# A nanobody against an aryl-sulfate sulfotransferase

The starting design is a 126-residue nanobody that sets its three binding loops, CDR1 to CDR3, against a largely helical face of an aryl-sulfate sulfotransferase from Alphaproteobacteria. All structures and outcomes here come from computation, with no affinity ever measured.

Target sequence, possibly one domain of the protein: MQKRSIEIAGHRTSVSLEDSFWMALADYARLNGQTVNALVTEIDATRDGDTNLSSAIRQFLLAAARAGRLPLPAPAAD

Starting nanobody: QVQLVESGGGLVQAGDSLRLSCAASGRPVSDYNMGWFRQALGKEREFVAVILAYNGRTYYTDSVKGRFTISRDNAKNTVYLQMNSLKPEDTAVYYCARSYSFLLRRSLHASGYDYWGQGTQVTVSS

Numbering is sequential along each chain rather than by an antibody scheme. CDR1 meets the target's Arg66 and Ala67, while CDR2 gathers around its Thr46 and the loop that follows. CDR3 spans the target's Asn32, Glu42, Phe60 and Arg69. Each candidate is made from the best design so far and compared with it, and every mutation is in the nanobody.

## Around the target's Thr46 and Phe60

Problem: Tyr54 in CDR2 hydrogen-bonds to the target's Thr46 and the backbone of Ile43 and Arg47, and lies against Ala56, Gln59 and Phe60. What does Tyr54Glu do?

Solution: It is predicted to diminish binding greatly, leaving no reliable placement on the target. Glutamate probably cannot fill the ring's space, and it brings a charge to a partly nonpolar site.

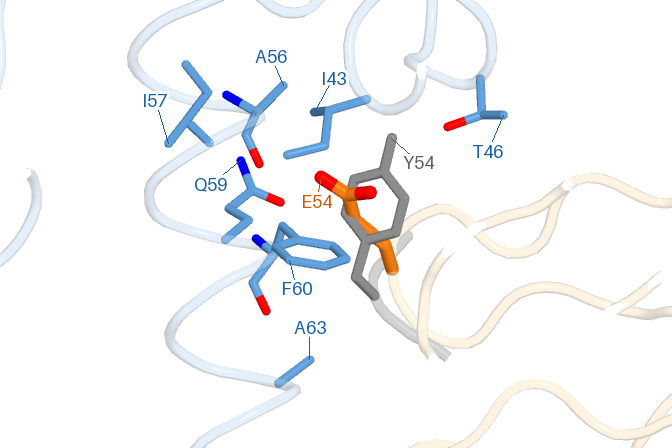
Tyr54Glu near the target's Thr46, Gln59 and Phe60, with the old side chain gray, the new one orange and target residues blue. Dashes in these pictures mark polar contacts in a single prediction; a bond that most other predictions lack is treated as absent in the text.

Problem: Asn55 hydrogen-bonds to the backbone of the target's Thr46, Leu104 rests on that threonine, and Ala110 has no steady partner. How does Asn55Leu + Leu104Ala + Ala110Glu fare?

Solution: The candidate is predicted to bind far worse, and its position becomes uncertain. Weakening both contacts with the target's Thr46 could be responsible, though the mutations are not separated.

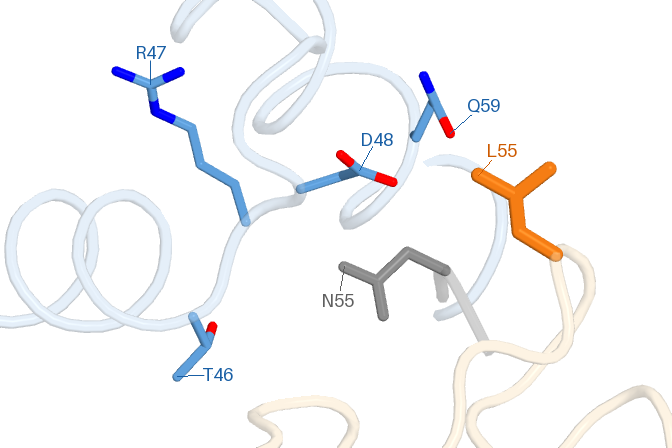
Asn55Leu beside the target's Thr46, Arg47 and Asp48.

Problem: Tyr32 touches the target's Ala67, Leu103 its Glu42 and Phe60, and Arg105 its Glu42. What follows from Tyr32Trp + Leu103His + Arg105Asn?

Solution: Predicted binding is worse, with no dependable arrangement of the complex. The set gives up a nonpolar side chain near the target's Phe60 and a positive charge near its Glu42, and either might matter.

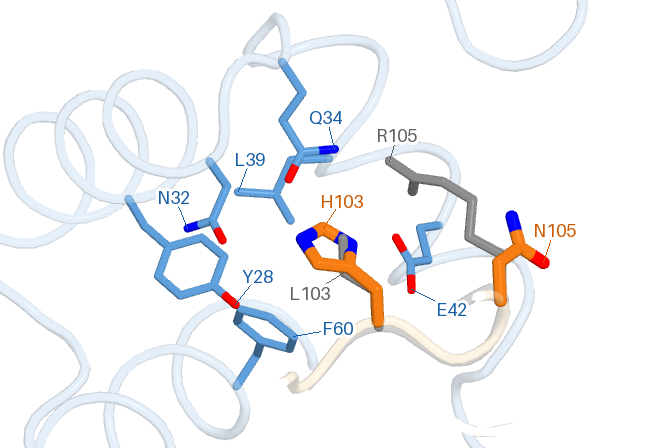
Leu103His and Arg105Asn near the target's Tyr28, Glu42 and Phe60.

## CDR3 and the neighbouring loops

Problem: Tyr100 hydrogen-bonds through its backbone to the target's Arg69. What is the effect of Tyr100Asn?

Solution: It is predicted to boost binding and is carried forward. Asn100 keeps the backbone bond and adds a side-chain hydrogen bond and close contact with the target's Arg69, which the nanobody's Tyr32 now also touches. A smaller residue may give the arginine room to settle.

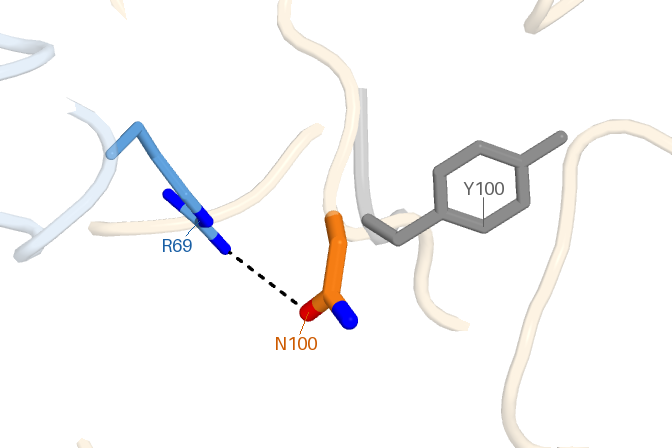
Tyr100Asn beside the target's Arg69.

Problem: Asn55 bonds to the backbone of the target's Thr46, and Ser99 grazes its Arg69. Leu104 touches the target's Thr46 and makes a backbone hydrogen bond to Glu42. How does Asn55Val + Ser99Gly + Leu104Arg compare?

Solution: A much weaker interaction is predicted, without a trustworthy bound structure. The contacts around the target's Thr46 may be disrupted, and glycine may loosen CDR3.

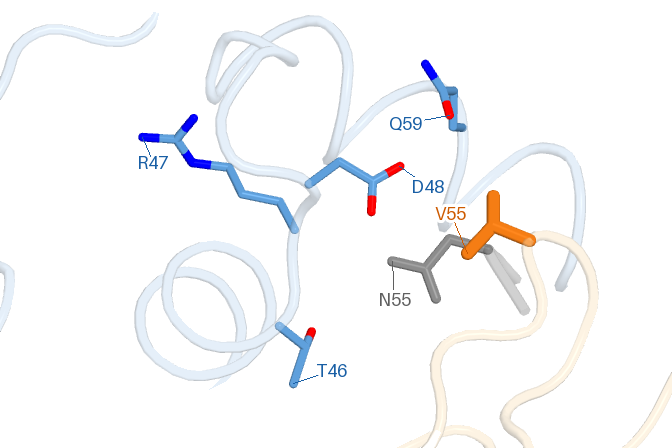
Asn55Val near the target's Thr46, Arg47 and Asp48, with the variant laid onto the earlier design's pose.

Problem: Phe102 lies among the target's Phe60, Ala63, Ala64, Ala67 and Arg69, and its backbone bonds to Tyr28. What does Phe102Tyr do?

Solution: This single added hydroxyl is predicted to diminish binding sharply, and the nanobody can no longer be placed reliably. The likely problem is fit: the hydroxyl lengthens a rigid ring that has little room to spare.

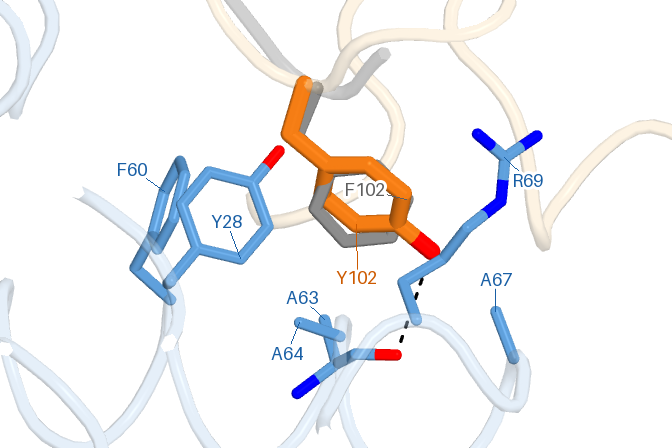
Phe102Tyr among the target's Tyr28, Phe60, Ala64 and Arg69.

Problem: Arg106 leans on the target's Asn32 and hydrogen-bonds to its backbone. What happens with Arg106Trp?

Solution: Predicted binding is about the same, and the mutation is not kept. Trp106 finds no lasting partner. The nanobody's Leu103 gains contact with the target's Phe60, while its Arg27 loses a bond to the backbone of the target's Arg66. The contact with the target's Asn32 appears dispensable.

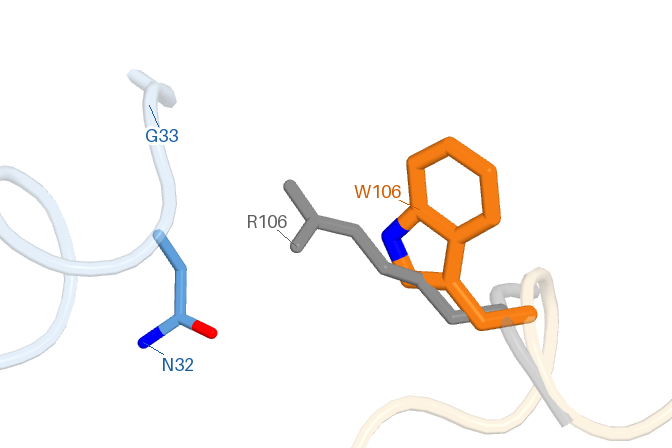
Arg106Trp beside the target's Asn32 and Gly33.

Problem: Asn55 bonds to the target's Thr46 backbone, Arg105 forms a salt bridge and a backbone bond with its Glu42, and Arg106 meets its Asn32. How does Asn55Tyr + Arg105Asn + Arg106Thr fare?

Solution: It is predicted to bind far worse, with no well-defined docking. Since position 106 tolerates tryptophan, suspicion falls more on the bulky Tyr55 or the removal of the salt bridge.

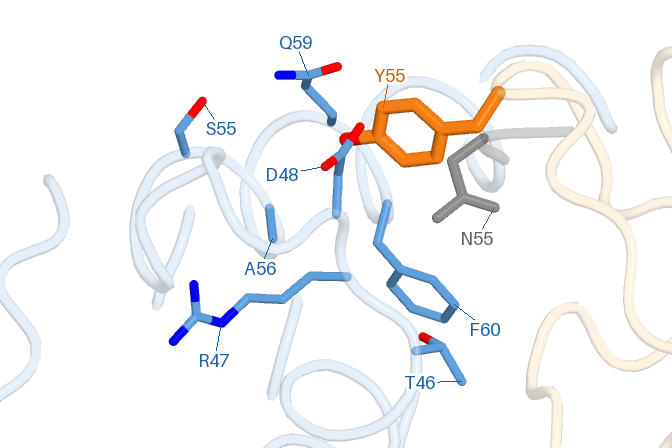
Asn55Tyr near the target's Thr46, Asp48 and Gln59.

Problem: Arg27 bonds to the backbone of the target's Arg66, and Leu52 touches its Thr46. Tyr54 bonds to that threonine and contacts the target's Phe60. What follows from Arg27Thr + Leu52Trp + Tyr54Phe?

Solution: Predicted binding falls steeply, and the complex is too uncertain to show contacts. Phenylalanine lacks tyrosine's hydrogen-bonding hydroxyl and tryptophan may crowd the target's Thr46, but neither effect is isolated.

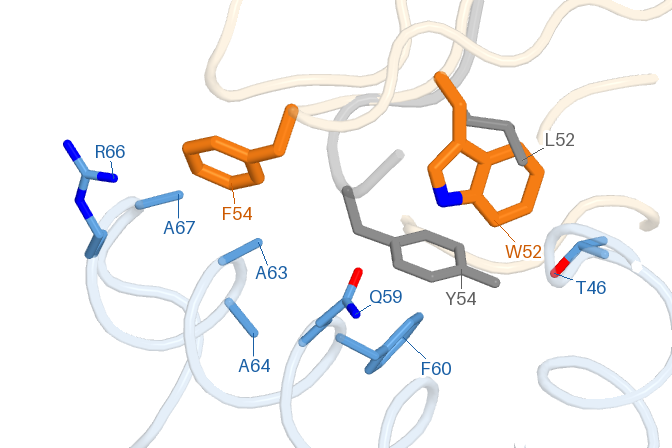
Tyr54Phe and Leu52Trp near the target's Thr46, Gln59 and Phe60, with the variant laid onto the earlier design's pose.

Problem: Tyr54 and Asn55 both bond to the target's Thr46, while Tyr54 and Phe102 both touch its Phe60. What is the effect of Tyr54Leu + Asn55Lys + Phe102Leu?

Solution: The candidate is predicted to bind much worse and finds no convincing position. Losing the CDR2 hydrogen bonds is a plausible cause, and this combination says little about Leu102 itself.

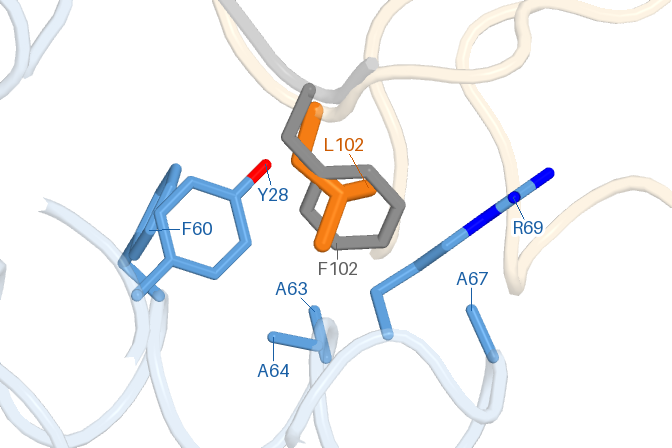
Phe102Leu among the target's Tyr28, Phe60, Ala64 and Arg69.

Problem: Ser101 only brushes the target's Tyr28 and Asn32. What does Ser101Ile do?

Solution: It is predicted to diminish binding. Ile101 makes equally faint contact, but the nanobody's Arg57 loses its salt bridge to the target's Asp48. In CDR1, Asp31 shifts from the target's Ala67 to Arg66, and Tyr32 from its Arg69 to Ala67. The branched side chain may nudge the whole nanobody, although local contacts do not explain the loss.

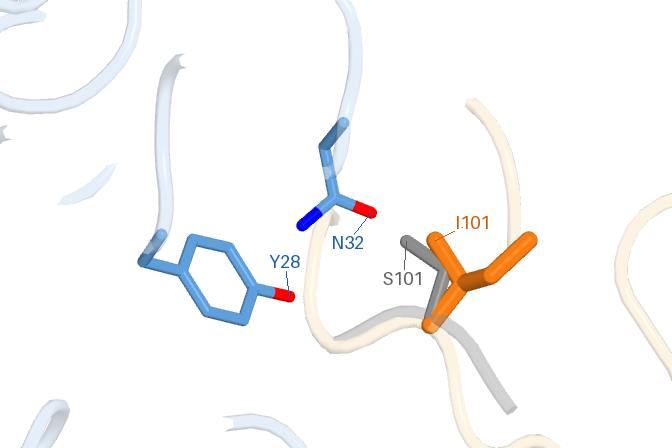
Ser101Ile beside the target's Tyr28 and Asn32.

## The target's Phe60 to Arg69 stretch

Problem: Asp31 touches the target's Ala67 and makes a backbone bond to its Arg69. Phe102 sits between the target's Phe60 and Arg69, and Ala110 has no regular contact. How does Asp31Thr + Phe102Leu + Ala110Glu compare?

Solution: The trio is predicted to boost binding greatly, and all three mutations are carried forward. Thr31 rests against the target's Arg66 and Ala67, Leu102 keeps the old ring's partners except Ala67, and Glu110 makes no steady contact. The nanobody's Tyr54 gains the target's Ala56 and its Leu103 gains Phe60, while its Tyr32 trades Arg69 for Ala67 and its Leu104 loses the bond to Glu42.

The loops may seat more closely, but no single mutation can take the credit. Phe102Leu and Ala110Glu each appeared in an earlier unfavorable set, which suggests that their companions were the trouble.

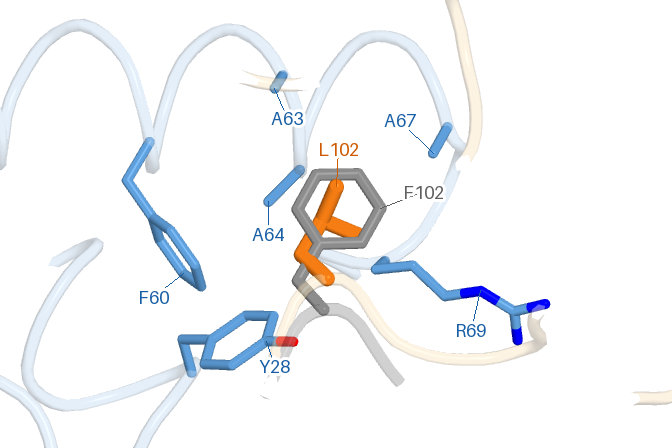
Phe102Leu near the target's Phe60, Ala63, Ala64 and Arg69.

Problem: Tyr54 now bonds to the target's Thr46 and the backbone of Ile43 and Arg47, and touches Ala56, Gln59 and Phe60. What happens with Tyr54His?

Solution: The candidate is predicted to bind worse. His54 retains only the contact with the target's Phe60. Its shorter ring probably cannot reach the hydrogen-bond partners that tyrosine does.

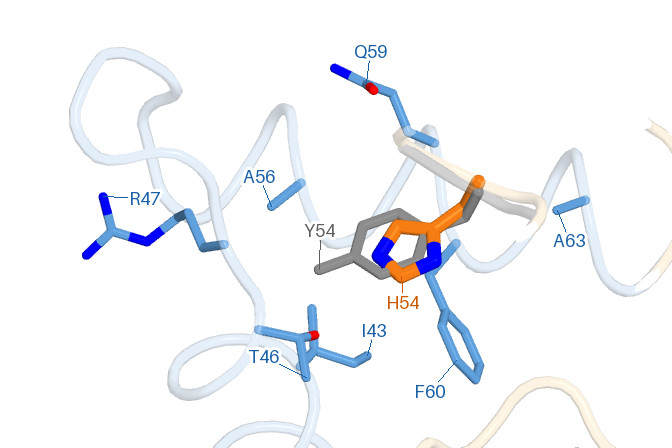
Tyr54His near the target's Ile43, Thr46, Arg47 and Phe60.

Problem: Leu102 contacts the target's Phe60, Ala63, Ala64 and Arg69, with a backbone bond to Tyr28. What is the effect of Leu102Glu?

Solution: It is predicted to bind better and becomes the best design so far. Glu102 forms a salt bridge with the target's Arg69 and a side-chain hydrogen bond with Tyr28, while still lying against Phe60 and Ala64. That arginine gains a backbone bond from the nanobody's Ser99 and loses a salt bridge with its Asp114. Unlike rigid tyrosine, glutamate can probably bend to pair its polar tip while its carbons cover the nonpolar surface.

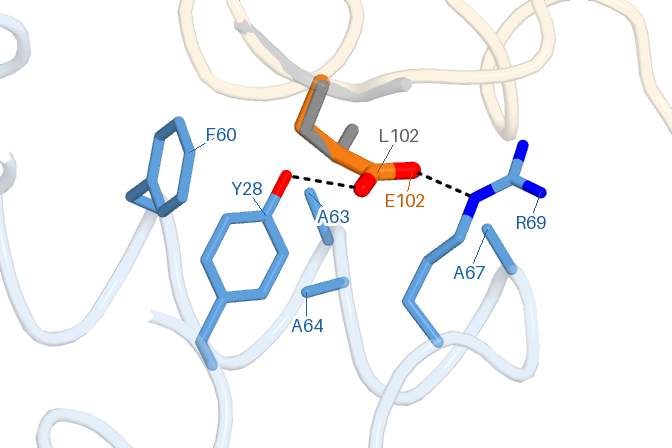
Leu102Glu among the target's Tyr28, Phe60, Ala64 and Arg69.

Problem: Asn100 now bonds to the target's Arg69 through its backbone alone. What does Asn100Ile do?

Solution: Predicted binding is essentially unchanged, and Asn100 stays. Ile100 makes the same backbone bond. The earlier gain at this position may therefore owe more to removing tyrosine than to asparagine's amide.

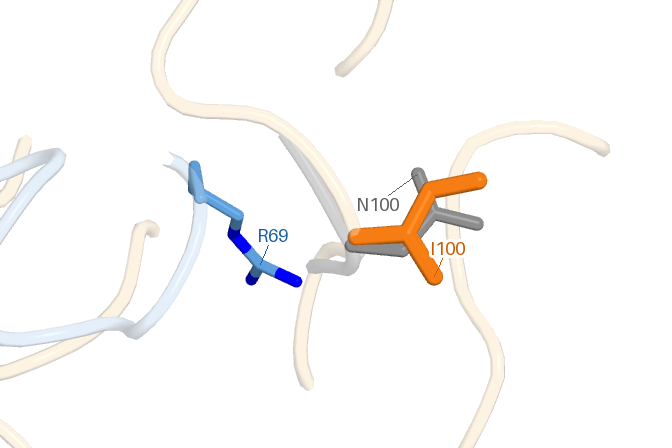
Asn100Ile beside the target's Arg69.

## The patch beside the target's Glu42

Problem: Leu103 nestles against the target's Tyr28, Glu42 and Phe60. How does Leu103His fare on its own?

Solution: A large drop in binding is predicted. His103 hydrogen-bonds to the target's Gln34 and Glu42 and still touches Tyr28, but it loses Phe60. The nanobody's Glu102 also picks up the target's Ala63. The new bonds apparently cannot repay the lost nonpolar contact, which may also have hurt the earlier set containing His103.

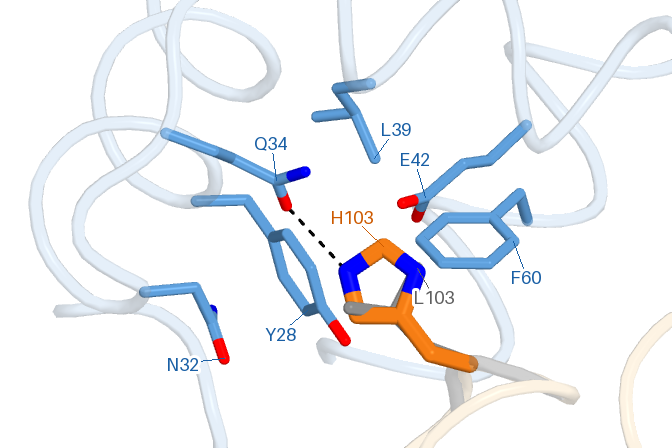
Leu103His near the target's Tyr28, Gln34, Glu42 and Phe60.

## What the target asks of a binder

The best design overall carries Asp31Thr + Tyr100Asn + Phe102Glu + Ala110Glu. It is predicted to bind far better than the start, with a confidently modelled interface.

Final nanobody: QVQLVESGGGLVQAGDSLRLSCAASGRPVSTYNMGWFRQALGKEREFVAVILAYNGRTYYTDSVKGRFTISRDNAKNTVYLQMNSLKPEDTAVYYCARSNSELLRRSLHESGYDYWGQGTQVTVSS

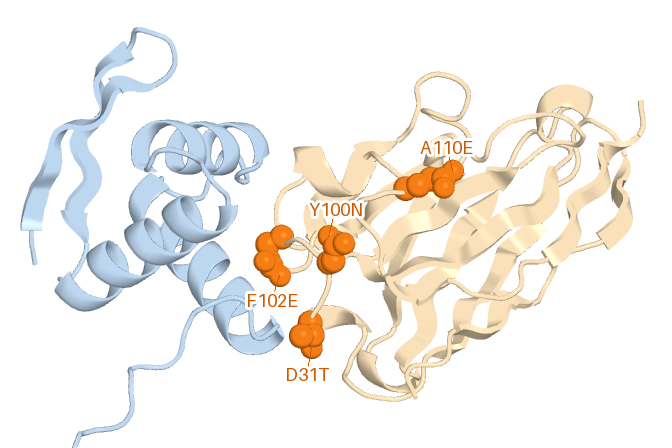
The final complex, with the target pale blue, the nanobody pale orange and the side chains that differ from the start as orange spheres.

The predictions favor a nanobody that surrounds the target's Phe60 from positions 54, 102 and 103. Position 54 suits tyrosine, which combines ring contact with hydrogen bonds around the target's Thr46. Position 103 suits nonpolar leucine. Position 102 does best with flexible glutamate, paired with the target's Tyr28 and Arg69.

Around this core, the predictions support retaining the nanobody's Asn55 and Leu104 at the target's Thr46 and its Arg105 at the target's Glu42, though these were changed only in combinations. Thr31 and Glu110 likewise have only shared evidence. Position 100 accepts asparagine or isoleucine, and position 106 seems permissive.

The choices predicted to diminish binding, and so best avoided, are glutamate or histidine at 54, isoleucine at 101, tyrosine at 102 and histidine at 103. On this surface, the predictions favor new polar bonds where the nonpolar contact with the target's Phe60 survives.